# Tuning a nanobody against a DksA/TraR zinc finger protein

Our target was a bacterial protein containing a DksA/TraR C4-type zinc finger domain. The site was mostly helical, and the binder, a nanobody, met it with CDR2, CDR3 and part of its framework.

Here is the target: MDELTETQLAELLADLKRLKAELEDMLHESASRTTTVHLDQSAVGRVSRIDAIQQQKMAQAERTRAQARLIRVLQALKWAHDDEYGDCKLCGEPIGFKRLKARPESPFCVPCASKMEAR

And here is the starting nanobody: EVQLVESGGRLVRTGGSLRLSCAASGYTVGSYPHGWFRQAPGKEREVVAAISSGGSYTWYADSVKGRFTISRDNAKNTVYLQMNSLKPEDTAVYYCARINLLKYSDTLSGLLDYWGQGTQVTVSS

This is the structural model for those sequences.
């Protein structure tokens, strides 16, 4: 059965709340690490500066991904509150417990997500 | 035509308060999540607050948590940002943006489909 049972829904709601806290902690840790990079002008410092810039760029990318996940979690909590959680927002079919257990904030079923990724 | 118009930005002293408004037209504000973003000179744009559709769930960046409150008024079709205990570090252009979760993106910027021109907030010491 593709529809969520009450027990499955309660488990996923708890997972959403846990994920929210984890993402908030991740964003807190990321904010603590975004101090201005001090750049050295020496030849060795020039190589170090490039690596430091690349590391900061990767940290910022991780932060923006966490922010997107957090917004999806907020919206999934709203859908759960309104008894609208569990259906794919693109095609309307049930997402399914297995998919939601792995990604409880996902608004899309696997087929729809795959179509959008292939773009 | 979807439009978002921010207003309310001005010069305030440290410790002061200010409310920003984001008047929406062409859609119902309660049907989408929204975010407030800011960009200081020489800095990247950052999200400071977000609100779910319907308004029941909110999130705040650590730098503003406890001082800023995002809200909405469906009758006025407007999203608000109440800013209290303002600091010089809050000086920025503030933007309101509509979030479209039907877009497939793993970044927040990729989920924004409309935003306004911004309103300047300046906090003096």
């Amino acid at each position: 059965m593709d529809e969520l049972t009450e027990t499955q829904l309660a488990e996923l709601l708890a997972d959403l709340k846990r994920l929210k806290a984890e993402l908030e902690d991740m964003l807190h840790e990321s904010a603590s690490r975004t101090t201005t990079v001090h750049l050295d002008q020496s030849a060795v410092g020039r190589v170090s500066r490039i690596d430091a810039i690349q590391q900061q760029k990767m940290a910022q990318a991780e932060r923006t991904r966490a922010q997107a996940r957090l917004i999806r979690v907020l919206q999934a909590l709203k859908w759960a509150h309104d008894d609208e959680y569990g259906d794919c927002k693109l095609c309307g079919e049930p997402i399914g417990f297995k998919r939601l257990k792995a990604r409880p904030e996902s608004p899309f079923c696997v087929p729809c997500a795959s179509k959008m990724e292939a773009r | 035509e979807v439009q978002l118009v921010e207003s309310g930005g001005r010069l305030v002293r440290t410790g002061g308060s200010l409310r920003l408004s984001c008047a929406a037209s062409g859609y119902t504000v309660g049907s989408y999540p929204h975010g407030w973003f800011r960009q200081a000179p020489g800095k990247e744009r950052e999200v400071v607050a977000a609100i779910s559709s319907g308004g029941s769930y909110t999130w705040y960046a650590d730098s503003v948590k406890g001082r800023f409150t995002i809200s909405r008024d469906n009758a006025k079709n407007t999203v608000y940002l109440q800013m209290n205990s303002l600091k010089p570090e809050d000086t920025a252009v503030y933007y309101c943006a509509r979030i479209n979760l039907l877009k497939y993106s793993d970044t927040l910027s990729g989920l924004l489909d409309y935003w306004g021109q911004g309103t300047q907030v300046t906090v003096s010491s």

Every complex here was modeled, so the structures and binding outcomes are predictions, not measurements. Numbering runs sequentially along each chain, without an antibody scheme. Each design carried a new nanobody mutation and was compared with the parent, meaning the best design up to that point.

## 1. I51→V

We begin in CDR2, where I51→V was expected to help binding. Neither isoleucine nor the smaller valine made steady contact with the target, so the contacts left the gain unexplained. This design became the parent.

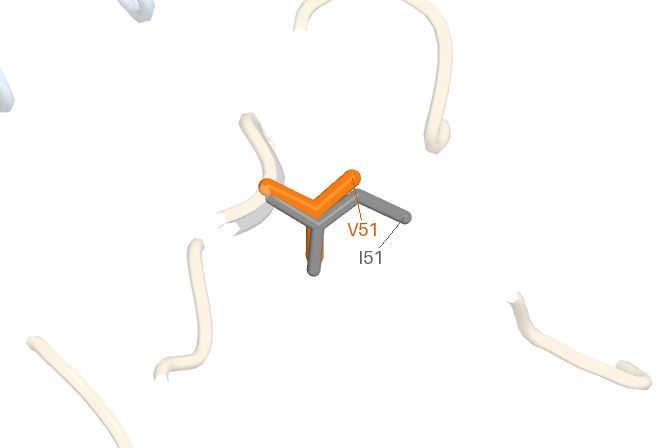
I51→V, with the old side chain gray and the new one orange; target residues, blue in close-ups, are too distant to appear here. Throughout, dashed lines are the polar contacts of just the one model drawn; the text follows the consensus of the predictions, so the two can differ.

## 2. Y57→S

Further along CDR2, Y57→S was expected to hurt. The tyrosine had lain across the target's L74, L77, K78 and H81, whereas serine reached only L74. A broad ring probably covered this stretch of helix in a way that a short polar side chain could not.

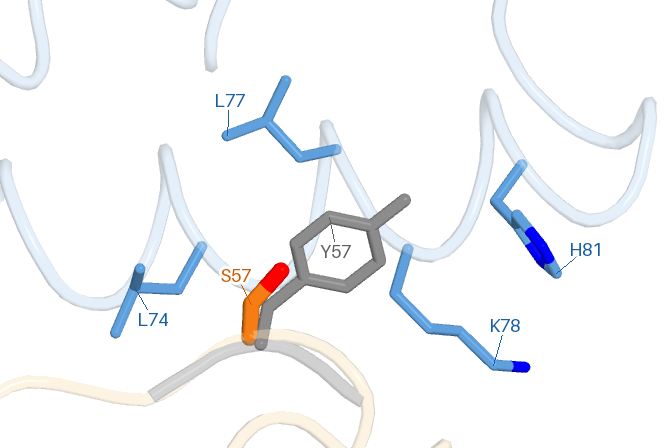
Y57→S beside target residues L74, L77, K78 and H81.

## 3. G54→E

The CDR2 mutation G54→E was expected to make little difference. Glycine had only grazed target K78. Glutamate rested against it, and the nanobody's S52 picked up target Q75. Even an acid beside a lysine brought no evident benefit, so glycine stayed.

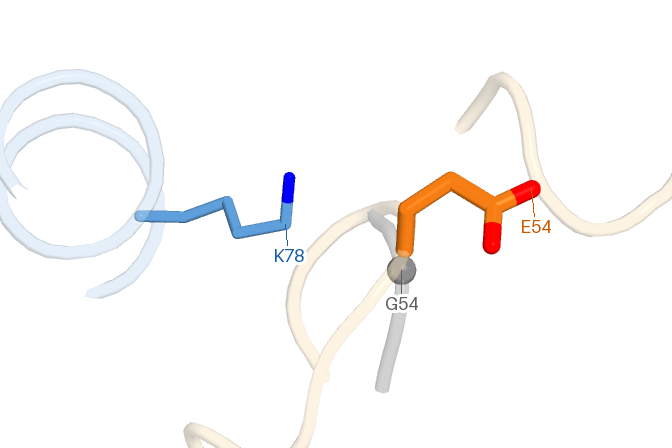
G54→E next to target K78.

## 4. S53→N

Next door, S53→N was expected to hurt badly. Like serine, asparagine hydrogen-bonded to target Q75, backbone bond included, and the nanobody's A50 gained contact with target I71. Nothing in those contacts accounted for so large a setback.

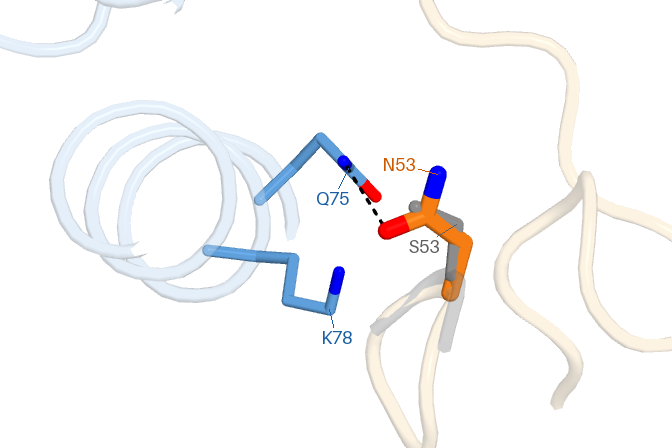
S53→N with target Q75 and K78.

## 5. G54→S

Back at position 54, G54→S was expected to hurt a great deal. Serine leaned on target K78, which glycine had hardly reached. Since the larger glutamate had been tolerated, neither simple crowding nor a strict need for glycine fit, and the cause remained unclear.

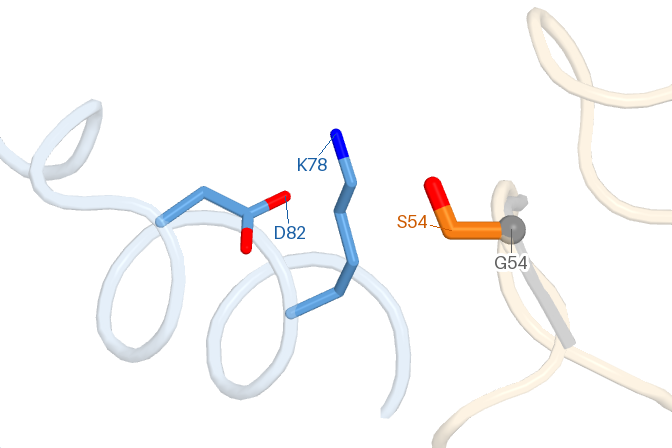
G54→S near target K78 and D82.

## 6. L108→K

In CDR3, L108→K was expected to hurt severely. Leucine had sat against target Q67, but with lysine the nanobody could not be placed reliably. One possible reason was the cost of putting a charge where a nonpolar side chain had covered the helix.

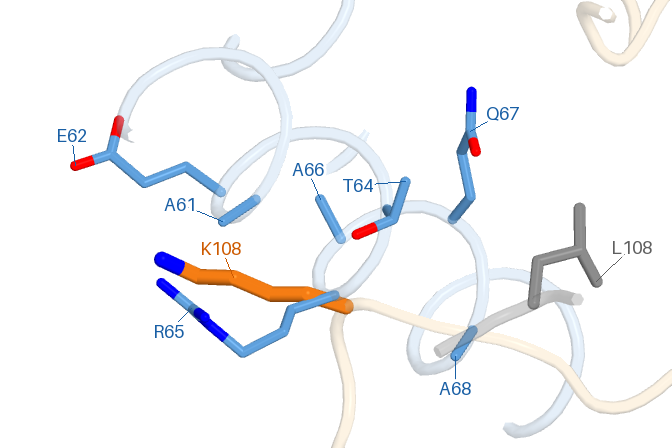
L108→K, overlaid on the parent's pose, with target residues including T64, R65, Q67 and A68.

## 7. S53→D

Returning to CDR2, S53→D was expected to leave binding about the same. Aspartate kept serine's hydrogen bonds to target Q75, packed against Q75 and K78, and formed a salt bridge with K78. Meanwhile the nanobody's S52 traded target L74 for Q75 and K78.

The salt bridge may have offset whatever penalized the similarly sized asparagine. With no net gain, serine stayed.

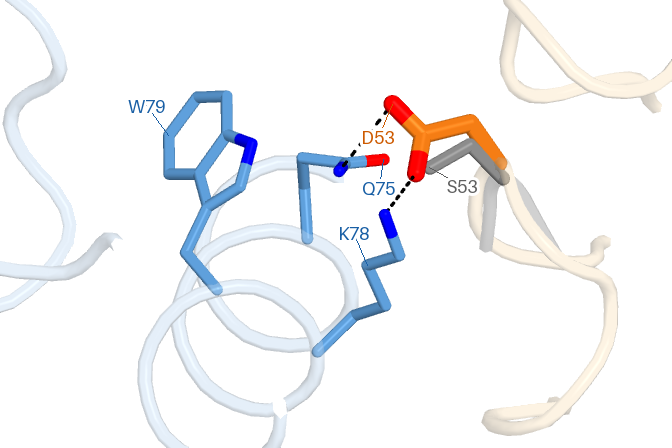
S53→D among target Q75, K78 and W79.

## 8. L111→H

L111→H, in CDR3, was expected to hurt sharply. Leucine's packing against target A68 and R72 gave way to a hydrogen bond from histidine to R72, and the nanobody's L101 lost its backbone hydrogen bond to that arginine. The new polar contact was apparently a poor exchange for what it displaced.

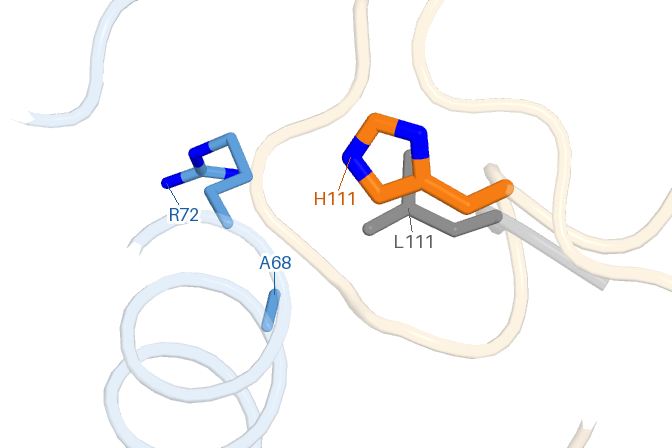
L111→H beside target A68 and R72.

## 9. S52→H

What about S52→H in CDR2? It was expected to hurt greatly. Serine had nestled against target L74, while the histidine design yielded no dependable arrangement of the complex. The ring may have been too bulky, though there were no trustworthy contacts to confirm that.

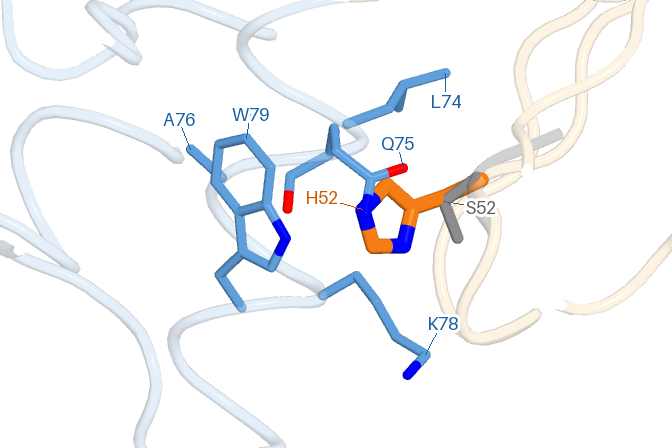
S52→H, superimposed on the parent's pose, with target residues including L74, Q75 and K78.

## 10. W59→Y

Exchanging aromatics in CDR2, W59→Y, was expected to hurt. Tryptophan had spanned the target's E24, L27 and L70. Tyrosine held on to the leucines but lost E24, suggesting that the reach of the larger ring system mattered.

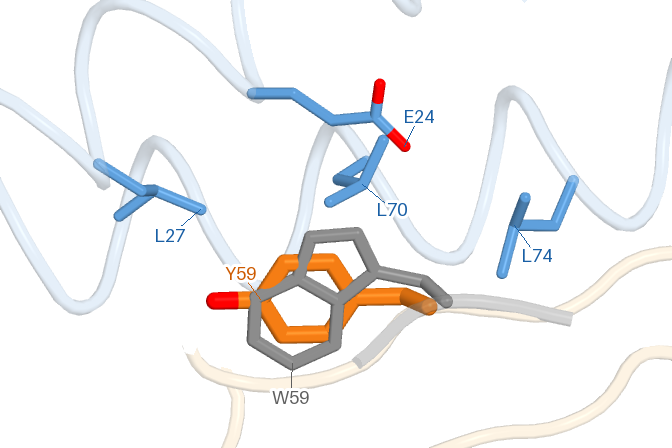
W59→Y with target E24, L27, L70 and L74.

## 11. Y57→G

Removing a CDR2 side chain altogether, with Y57→G, was expected to hurt. Of the target patch that tyrosine had covered, glycine only brushed L74, and the nanobody's W59 lost target E24. As with serine here, the likely cost was leaving the helix uncovered.

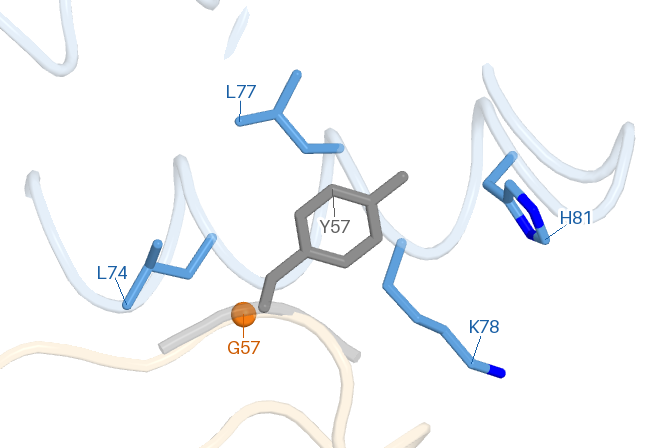
Y57→G facing target L74, L77, K78 and H81.

## 12. L101→V

In CDR3, L101→V was expected to help. Valine retained leucine's packing against target R72 and Q75 and its backbone hydrogen bond to R72, while adding I71 and W79. The nanobody's L102 also gained target P107, although its Y104 lost a hydrogen bond to target E117.

Notice that the shorter side chain touched more of the target, perhaps because its compact shape let the loop settle closer. This design became the parent, with V51 carried along.

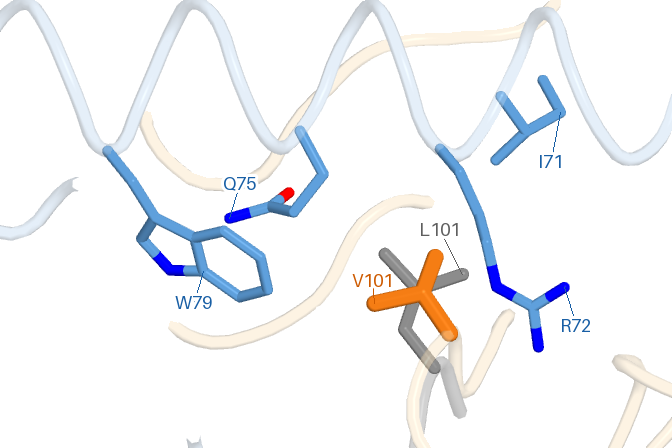
L101→V among target I71, R72, Q75 and W79.

## 13. P33→Y

Over in CDR1, P33→Y was expected to hurt badly. Proline had made only glancing contact with target Q75, and with tyrosine the nanobody's placement became uncertain. Added bulk or the loss of proline's backbone constraint could have been responsible.

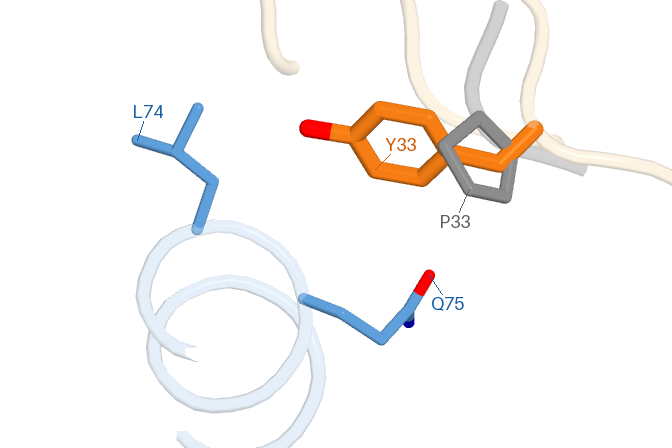
P33→Y near target L74 and Q75.

## 14. L102→Y

The CDR3 mutation L102→Y was expected to hurt. Leucine had fitted against the target's loop residues K89, P107 and F108. Tyrosine kept K89 and reached W79 but gave up the others, and the nanobody's V101 and L111 stopped packing against target R72.

Those losses seemingly outweighed the gains elsewhere, where binder S52 met target K78 and binder Y104 recovered its hydrogen bond to E117.

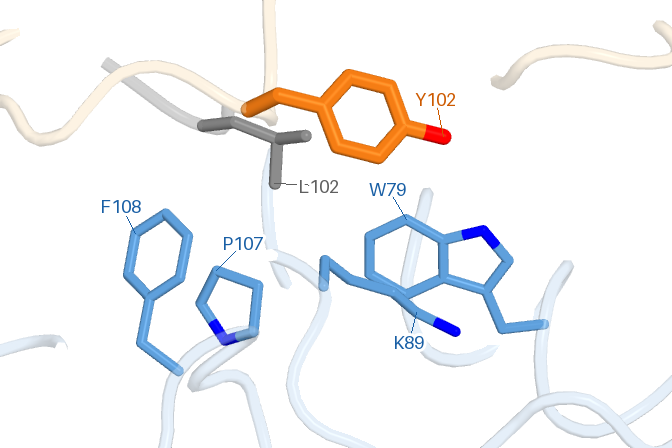
L102→Y with target W79, K89, P107 and F108.

## 15. A50→L

At the start of CDR2, A50→L was expected to help. Alanine had scarcely reached target I71 and L74. Leucine packed against I71, and the nanobody's P33 now did too. The longer nonpolar side chain plausibly filled spare room around that isoleucine, and the mutation joined the parent.

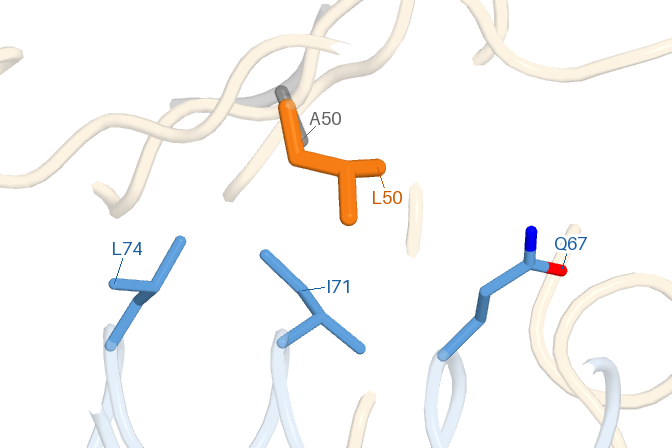
A50→L beside target Q67, I71 and L74.

## 16. V51→W

One residue along, V51→W was expected neither to help nor to hurt appreciably. Valine had skimmed target I71, and even tryptophan only skimmed I71 and L74. This position seemed to contribute little direct packing, and valine stayed.

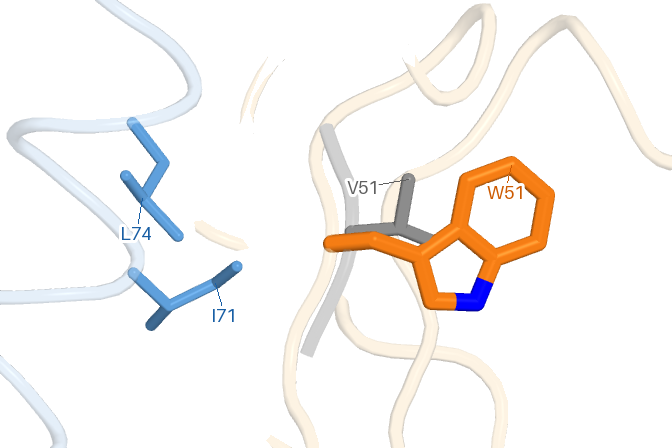
V51→W near target I71 and L74.

## What this target wants from a binder

The best design was design 15, carrying A50→L/I51→V/L101→V. Together, these mutations were expected to help greatly relative to the start, and the interface was predicted with confidence.

Here is its sequence: EVQLVESGGRLVRTGGSLRLSCAASGYTVGSYPHGWFRQAPGKEREVVALVSSGGSYTWYADSVKGRFTISRDNAKNTVYLQMNSLKPEDTAVYYCARINVLKYSDTLSGLLDYWGQGTQVTVSS

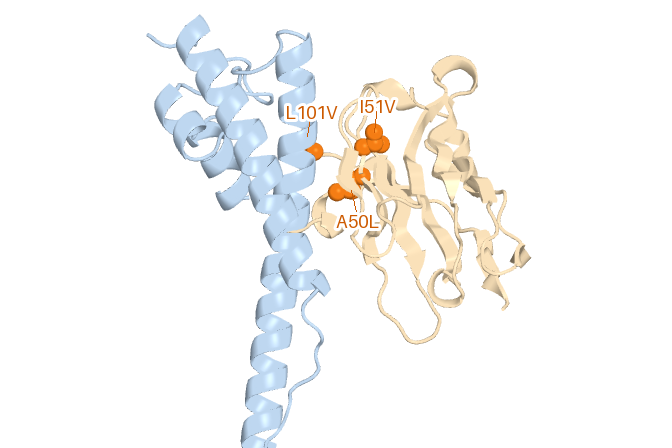
The whole final complex, with the target pale blue, the nanobody pale orange and the side chains of A50→L/I51→V/L101→V as orange spheres.

So what should we take away? The predictions favored well-fitted nonpolar side chains: the binder's L50 and compact V101 around target I71, L102 against the loop residues P107 and F108, L108 on Q67, and L111 on A68 and R72. They also favored broad aromatics, with binder Y57 across target L74, L77 and K78, and binder W59 across E24, L27 and L70.

Hydrogen bonds accompanied that packing, from binder S53 to target Q75, from binder D62 to target H28, and from the backbone of binder V101, K103 and S105 to target R72. Positions 62, 103 and 105 were never varied, so their preferences remained unknown.

The predictions argued against bulky rings at binder positions 33 and 52, smaller side chains at 57 and 59, and the more polar replacements tried for the leucines at 102, 108 and 111. They also disfavored asparagine at 53 and serine at 54, while acids at those positions gained nothing. What they rewarded at this interface was closer nonpolar packing around target I71, with the hydrogen bonds to R72 and Q75 left in place.